Interviewer: The target is a D-alanyl-D-alanine carboxypeptidase family protein from Micrococcales, possibly a single domain of it, and the site spans helices, strands and loops.

The target's sequence is: MVVNKALPLVPGDYAPTDLVVVGGYEVRAALADPLSRMLAAAAAEGVGLELRSGFRSAAYQEQVHADWTGRLGEPRADEVSARPGHSEHQTGLAVDVGSSSAPACDFEACFEQTAEGRWVAARAGEFGFLVRYTAANQAVTGYAPEGWHLRYVGTDLVAEMRARGVTTLEELFGLPGGPDYR

The starting design, a 67-residue minibinder, is: MSLSERIRSERELYEFMYERFGSYAESEEEFERLFEELRRFLEYRQPGRGFEFTEEDFEKFLRQMSI

Computed backbone of the complex, before any changes:
Amino acid sequence: MVVNKALPLVPGDYAPTDLVVVGGYEVRAALADPLSRMLAAAAAEGVGLELRSGFRSAAYQEQVHADWTGRLGEPRADEVSARPGHSEHQTGLAVDVGSSSAPACDFEACFEQTAEGRWVAARAGEFGFLVRYTAANQAVTGYAPEGWHLRYVGTDLVAEMRARGVTTLEELFGLPGGPDYR
Amino acid sequence: MSLSERIRSERELYEFMYERFGSYAESEEEFERLFEELRRFLEYRQPGRGFEFTEEDFEKFLRQMSI
Repeated sequence: MVVNKALPLVPGDYAPTDLVVVGGYEVRAALADPLSRMLAAAAAEGVGLELRSGFRSAAYQEQVHADWTGRLGEPRADEVSARPGHSEHQTGLAVDVGSSSAPACDFEACFEQTAEGRWVAARAGEFGFLVRYTAANQAVTGYAPEGWHLRYVGTDLVAEMRARGVTTLEELFGLPGGPDYR
Repeated sequence: MSLSERIRSERELYEFMYERFGSYAESEEEFERLFEELRRFLEYRQPGRGFEFTEEDFEKFLRQMSI
């Protein structure tokens, strides 16, 4: 399942039917064990990795985008907010993580410099998660870096991406990406 | 009137968020998780401060939850 500015979810109000709760956040059932194991592995190493978000519905995304439209007008709202159907969080396969050691860096560029941010960059792949949006892949994914945004794909797909030397799902599957909705 | 003038307590913040997002939640539990995320966001930004909620805080929270 690949979601980006060019590739919306179909239907646009898609919601998973197998959501479960991990750490107070809804995720698809396939993530529950890998996510729990990743958080436990970090904790065993003294790294305070915590969840900060999970599933977001199309209805919530619509309200967030409408709020930005009312504040800024639609062109600028599209720069700061995903349209409904275009967020990976709507798939239930994405989570945001944060730093217990430096919580002021949650959702900020400095997250990548925290112990937690460095740990997930190095280790998330062992649990089947991608750091989805990086500076190196921005031209393909269409989003600025988010060192906290993890997308679950499973360990087999991570291994396949490594073997092929690609860092994006768009490249792996030969799908369109880039910065514009169209 | 600014958000900081309108919203001076956690209860007033809850009512503000419920007015804007409550009808979009698929369950009360979904809304409660959103509100807890906002509480954590404010707590982590300025630990040990008294209650404050500004337009900048709301914009930053919305921006972080927008992608």

Designer: Every structure and outcome here is computed, with no binding measurements behind it. Each candidate is built on, and compared with, the best design so far, called the reference.

Interviewer: The start has no reliable placement on the target. What does E to V at position 59, in the binder's third helix, do to complex formation?

Designer: It is predicted to leave complex formation about the same. The placement remains uncertain, so there are no contacts to interpret, and the start stays the reference.

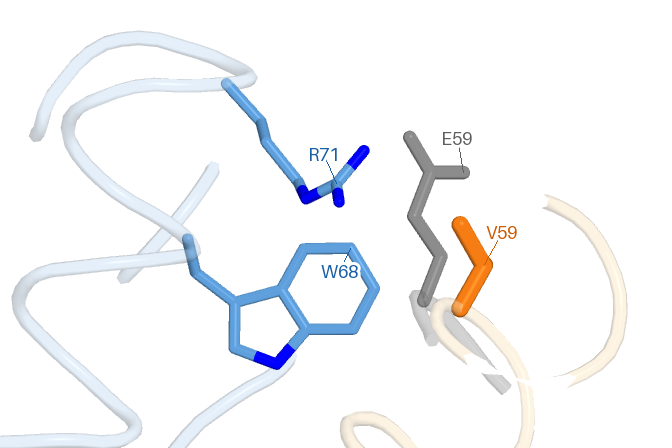
E to V at binder position 59, with the old side chain gray, the new one orange, and target W68 and R71 blue. Only one of the repeated predictions is pictured each time, with dashes for its possible hydrogen bonds; only those that persist from model to model count as bonds in the text.

Interviewer: Are E to Q at position 37 and Y to R at position 44, in the second helix, an upgrade? Neither old residue has dependable contacts.

Designer: Yes, a predicted upgrade, and both carry forward. The binder now settles into place: its Q37 rests on target Y25, while its R44 lies against target P103 and the like-charged R52, forming a salt bridge with D106. Either substitution could be responsible.

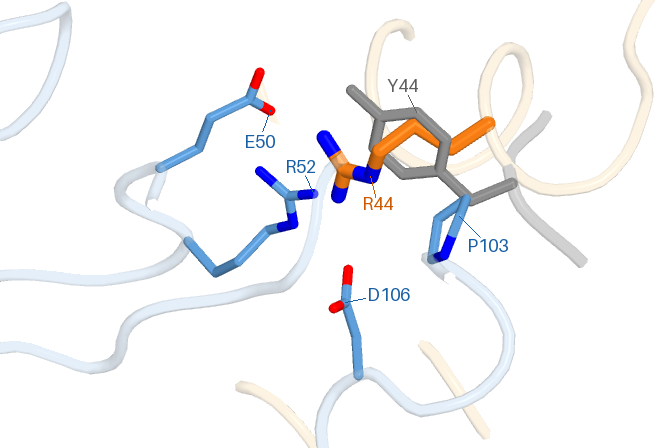
Y to R at binder position 44, with target E50, R52, P103 and D106.

Interviewer: Would R to K at position 44 with Q to D at position 64 be preferred? R44 has those contacts, and Q64, in the third helix, touches target F107 and makes a backbone hydrogen bond to R56.

Designer: No, the reference is predicted to bind far better. The candidate has no clear placement. Aspartate may be unwelcome near target D106, but its effect cannot be separated from the lysine's.

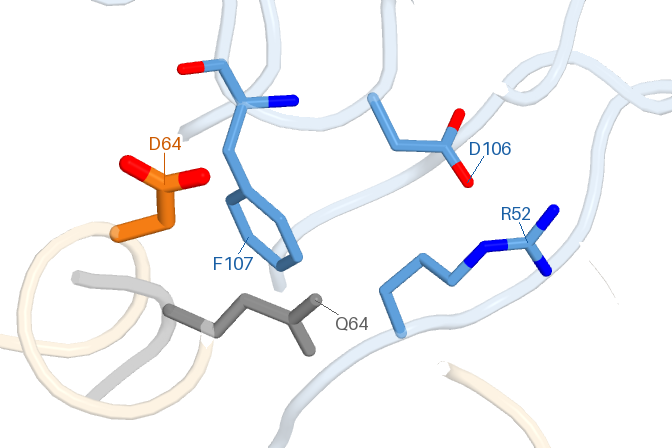
Q to D at binder position 64, with target R52, D106 and F107.

Interviewer: Should I prioritize R to E at position 44 with E to W at position 59? The old residues form salt bridges with target D106 and R71, respectively.

Designer: No particular reason; predicted binding is about unchanged, so the reference stays. Binder E44 touches target P103 but sits near the like-charged D106, while W59 lies against target D67, W68 and R71. Binder E30 gains a hydrogen bond to target S57, and binder F21 leaves target V64. Gains and losses may cancel.

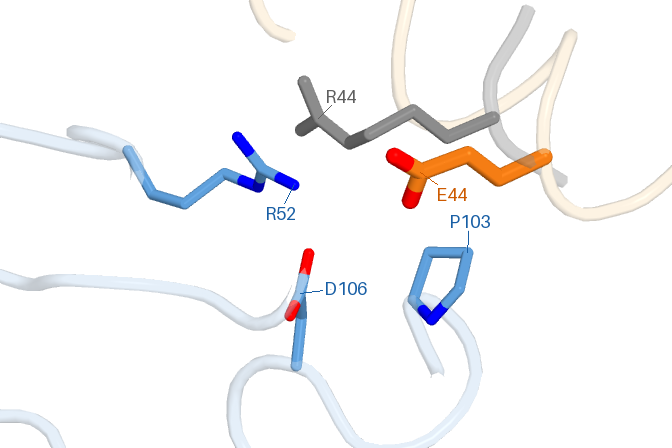
R to E at binder position 44, with target R52, P103 and D106.

Interviewer: How's binding affected by A to F at position 25 with Q to F at position 64? The loop residue A25 only grazes target Y60, and Q64 meets target R56 and F107.

Designer: Very negatively, in the prediction, and no dependable complex emerges. Either ring might crowd the interface, though neither is tested alone.

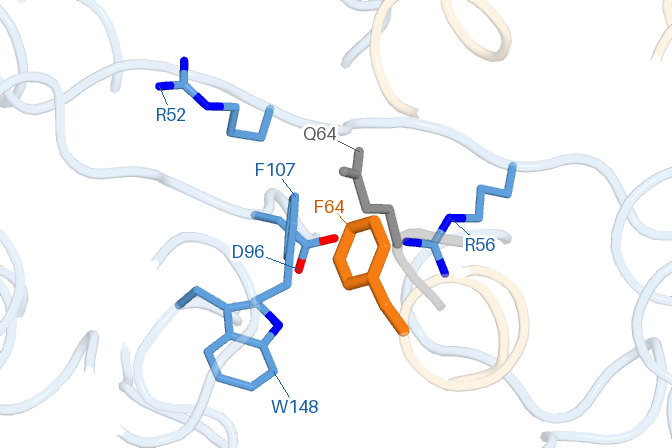
Q to F at binder position 64, with target R52, R56, D96, F107 and W148.

Interviewer: R20, in the binder's first helix, forms a salt bridge with target D67. Predict the outcome of R to N at position 20.

Designer: Complex formation is predicted to be disfavoured, and the placement becomes uncertain. Asparagine is short and neutral, so it probably cannot replace that charge pairing.

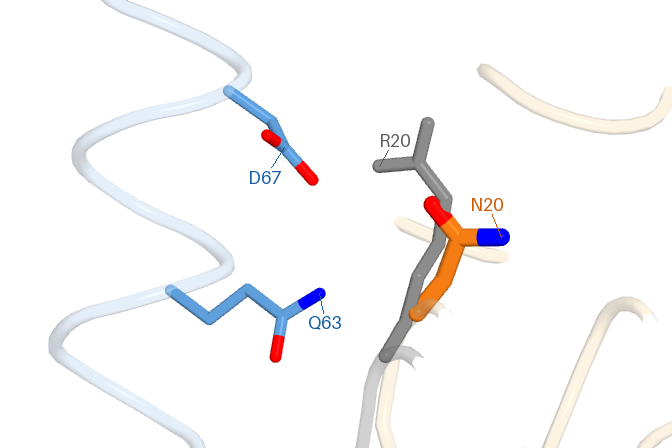
R to N at binder position 20, with target Q63 and D67.

Interviewer: S66, in the binder's tail, hydrogen-bonds to target W68, nestles against S81, and has backbone hydrogen bonds with Q61, S81 and A82. Is S to A at position 66 an upgrade?

Designer: No, a predicted downgrade, without a settled position on the target. Alanine lacks the hydroxyl, which suggests that the bond to target W68 helps hold the tail where its backbone can engage.

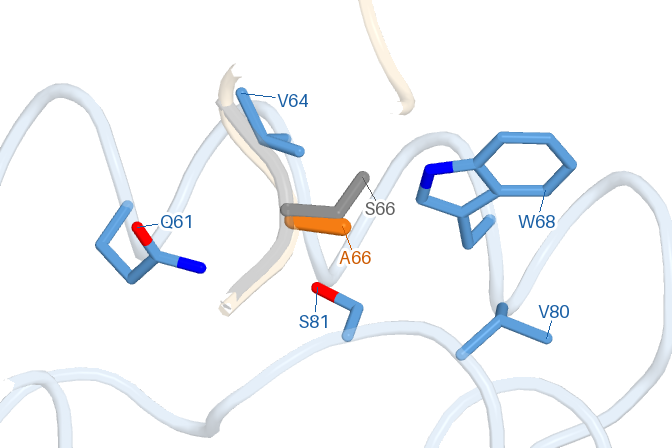
S to A at binder position 66, with target Q61, V64, W68, V80 and S81.

Interviewer: Would A to F at position 25 with R to Y at position 44 be preferred? A25 brushes target Y60, and R44 meets target R52, P103 and D106.

Designer: No, the reference is expected to bind better. This candidate cannot be placed reliably, so contacts don't reveal which substitution costs more.

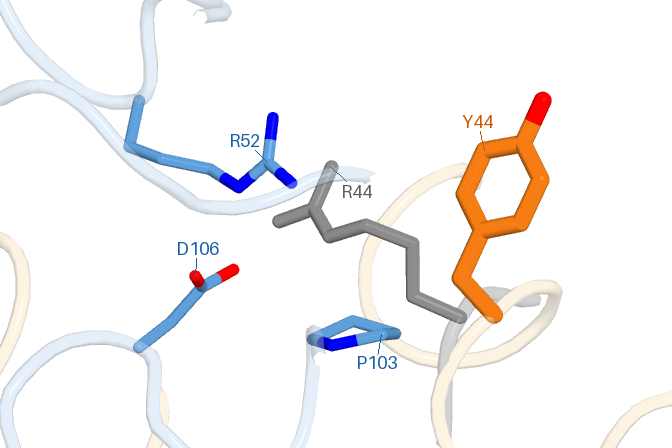
R to Y at binder position 44, laid onto the earlier design's pose, with target R52, P103 and D106.

Interviewer: E55, in the binder's third helix, makes a salt bridge with target R71. Should I prioritize E to Y at position 55?

Designer: No, deprioritize it; predicted binding falls, and the arrangement is unclear. The likely cost is losing the negative charge that complements the arginine.

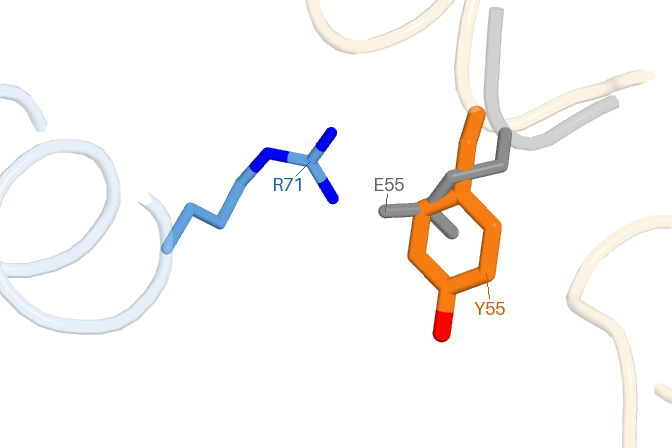
E to Y at binder position 55, with target R71.

Interviewer: How's binding affected by A to F at position 25 with Q to R at position 64? Again, A25 skims target Y60, and Q64 contacts target R56 and F107.

Designer: Negatively, as modelled, with no trustworthy placement. Every candidate carrying F25 falls behind, so bulk there is suspect, but each has another substitution that could explain it.

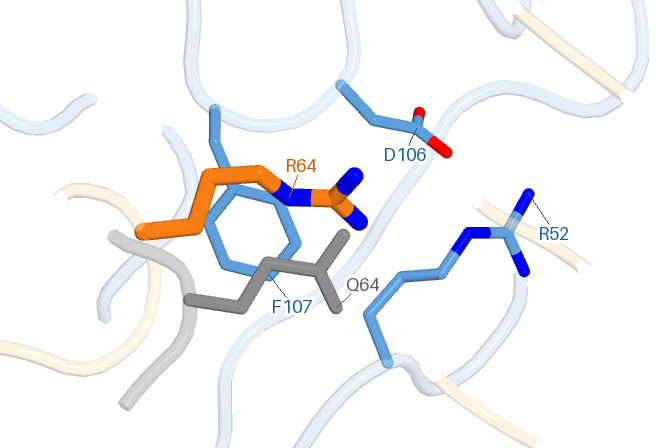
Q to R at binder position 64, with target R52, D106 and F107.

Interviewer: Y24, in the binder's first helix, lies against target A59, Y60 and Q63, hydrogen-bonding to the last. Predict the outcome of Y to K at position 24.

Designer: Complex formation is predicted to be favoured, and this becomes the reference. K24 keeps the packing and hydrogen bond with target Q63. Binder A25 and M65 now rest on target Y60, and binder L62 on target R71. Replacing the ring with a flexible chain may let the surrounding surfaces fit more closely.

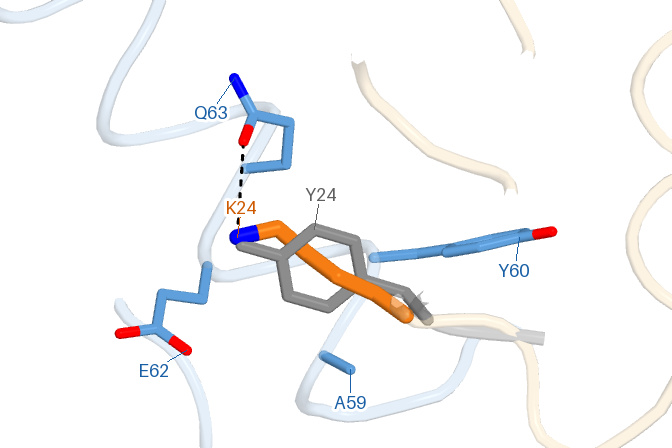
Y to K at binder position 24, with target A59, Y60, E62 and Q63.

Interviewer: E30, in the binder's second helix, hydrogen-bonds to target S57 and leans on Y60. Is E to D at position 30 an upgrade?

Designer: Yes, a large predicted upgrade, and it carries forward. D30 stays against target Y60 and adds backbone and side-chain hydrogen bonds to it. Binder I67 gains contact with target S81, while binder M65 leaves Y60. The shorter acid seems to suit that tyrosine well enough to outweigh sitting near the target's negative E26.

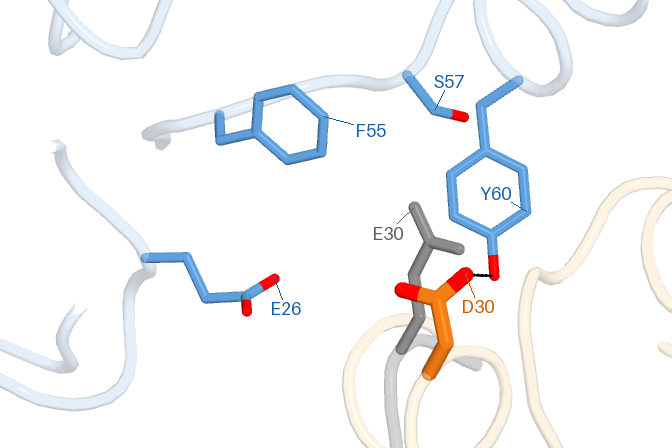
E to D at binder position 30, with target E26, F55, S57 and Y60.

Interviewer: Would D to Q at position 30 with F to N at position 31 be preferred? D30 has that hold on target Y60, which F31 scarcely reaches.

Designer: No, the reference is predicted to bind far better. Q30 touches target F55 and Y60, keeping the backbone hydrogen bond but not the side-chain one, while N31 hydrogen-bonds to Y60. Binder R33 trades its salt bridge with target E26 for contact with G24. Binder K24 loses the packing on target Y60 and salt bridge with E62 that it has in the reference. Those lost pairings may explain the drop, though neither substitution is isolated.

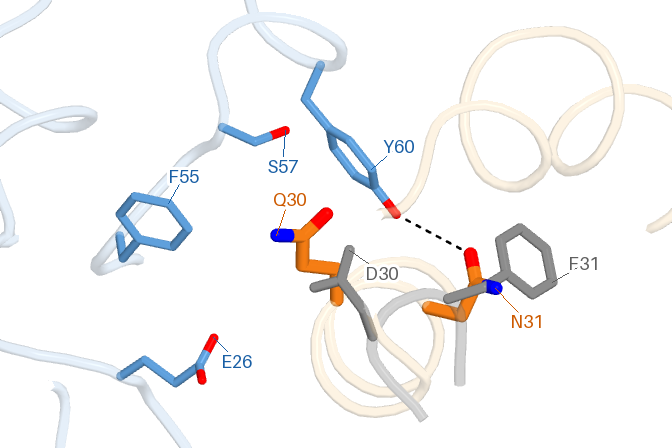
D to Q at binder position 30 and F to N at 31, with target E26, F55, S57 and Y60.

Interviewer: Should I prioritize R to Y at position 44 alone? In this reference, R44 lies against the target's like-charged R52.

Designer: No, deprioritize it; predicted binding falls sharply. The binder sits differently, with Y44 against target A6, L7, L175 and P176, hydrogen-bonding to N4 and the P176 backbone. Tyrosine appears to suit the earlier arrangement poorly, but arginine's contacts don't explain why.

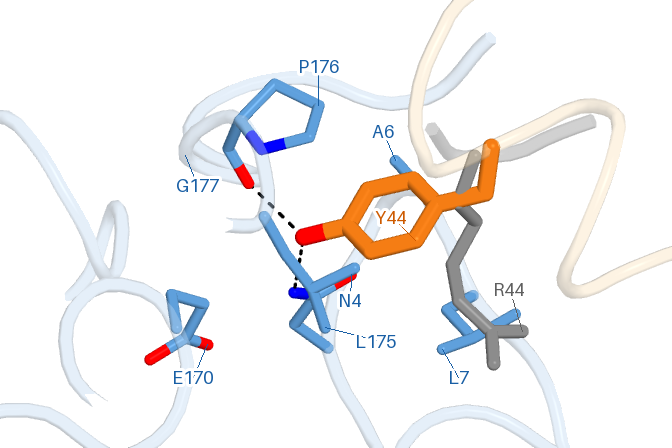
R to Y at binder position 44, the old binder laid onto the new pose, with target N4, A6, L7, L175 and P176.

Interviewer: How's binding affected by F to S at position 21 with Q to V at position 64? F21, in the first helix, sits against target Y60, Q63 and V64, and binder Q64 still meets target R56 and F107.

Designer: Very negatively, by prediction, leaving no convincing placement. Serine gives up a broad hydrophobic surface, and branched valine may unsettle the helix end; either could matter.

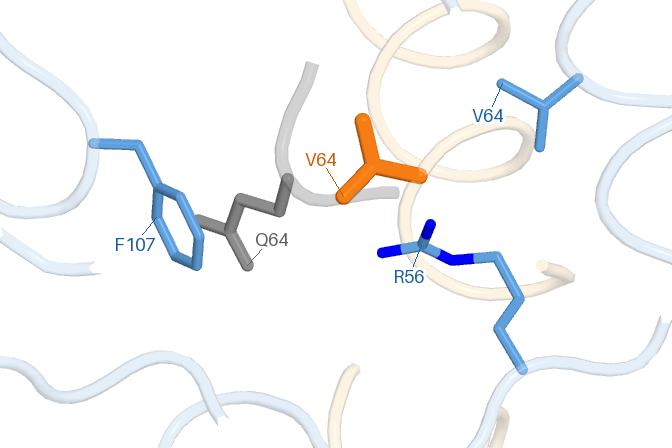
Q to V at binder position 64, laid onto the earlier design's pose, with target R56, V64 and F107.

Interviewer: Which design comes out best overall?

Designer: The one with Y to K at position 24, E to D at 30, E to Q at 37 and Y to R at 44. It is predicted to bind far better than the start, with a confidently modelled interface.

Its sequence is: MSLSERIRSERELYEFMYERFGSKAESEEDFERLFEQLRRFLERRQPGRGFEFTEEDFEKFLRQMSI

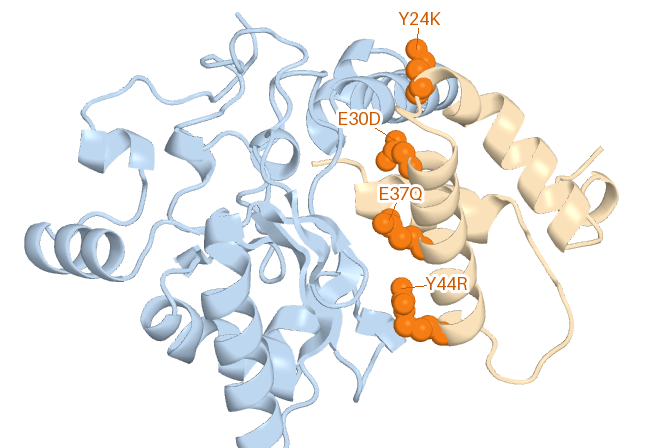
The whole final complex, with the target pale blue, the binder pale orange, and side chains that differ from the start as orange spheres.

Interviewer: What does this target want from a binder?

Designer: Around target Y60, the predictions favour a short hydrogen-bonding acid at binder position 30, a flexible lysine at 24, and hydrophobic packing from F21, A25 and L34. They also favour complementary charges: binder R20 with target D67, and binder E55 with target R71, each supported by a lone substitution. In the modelled complex, binder K24 and R33 also pair with target E62 and E26, and binder K60 and R63 with target E108.

Toward the binder's end, L62 rests on target D67, W68 and R71, residues 64 to 67 supply backbone hydrogen bonds, and I67 fits against target Y133 and Y143. Position 66 appears to want serine's hydroxyl. The predictions argue against asparagine at 20, tyrosine at 44 or 55, and alanine at 66. They also lean toward keeping binder F21, A25, Q37 and Q64, though that evidence comes only from paired substitutions.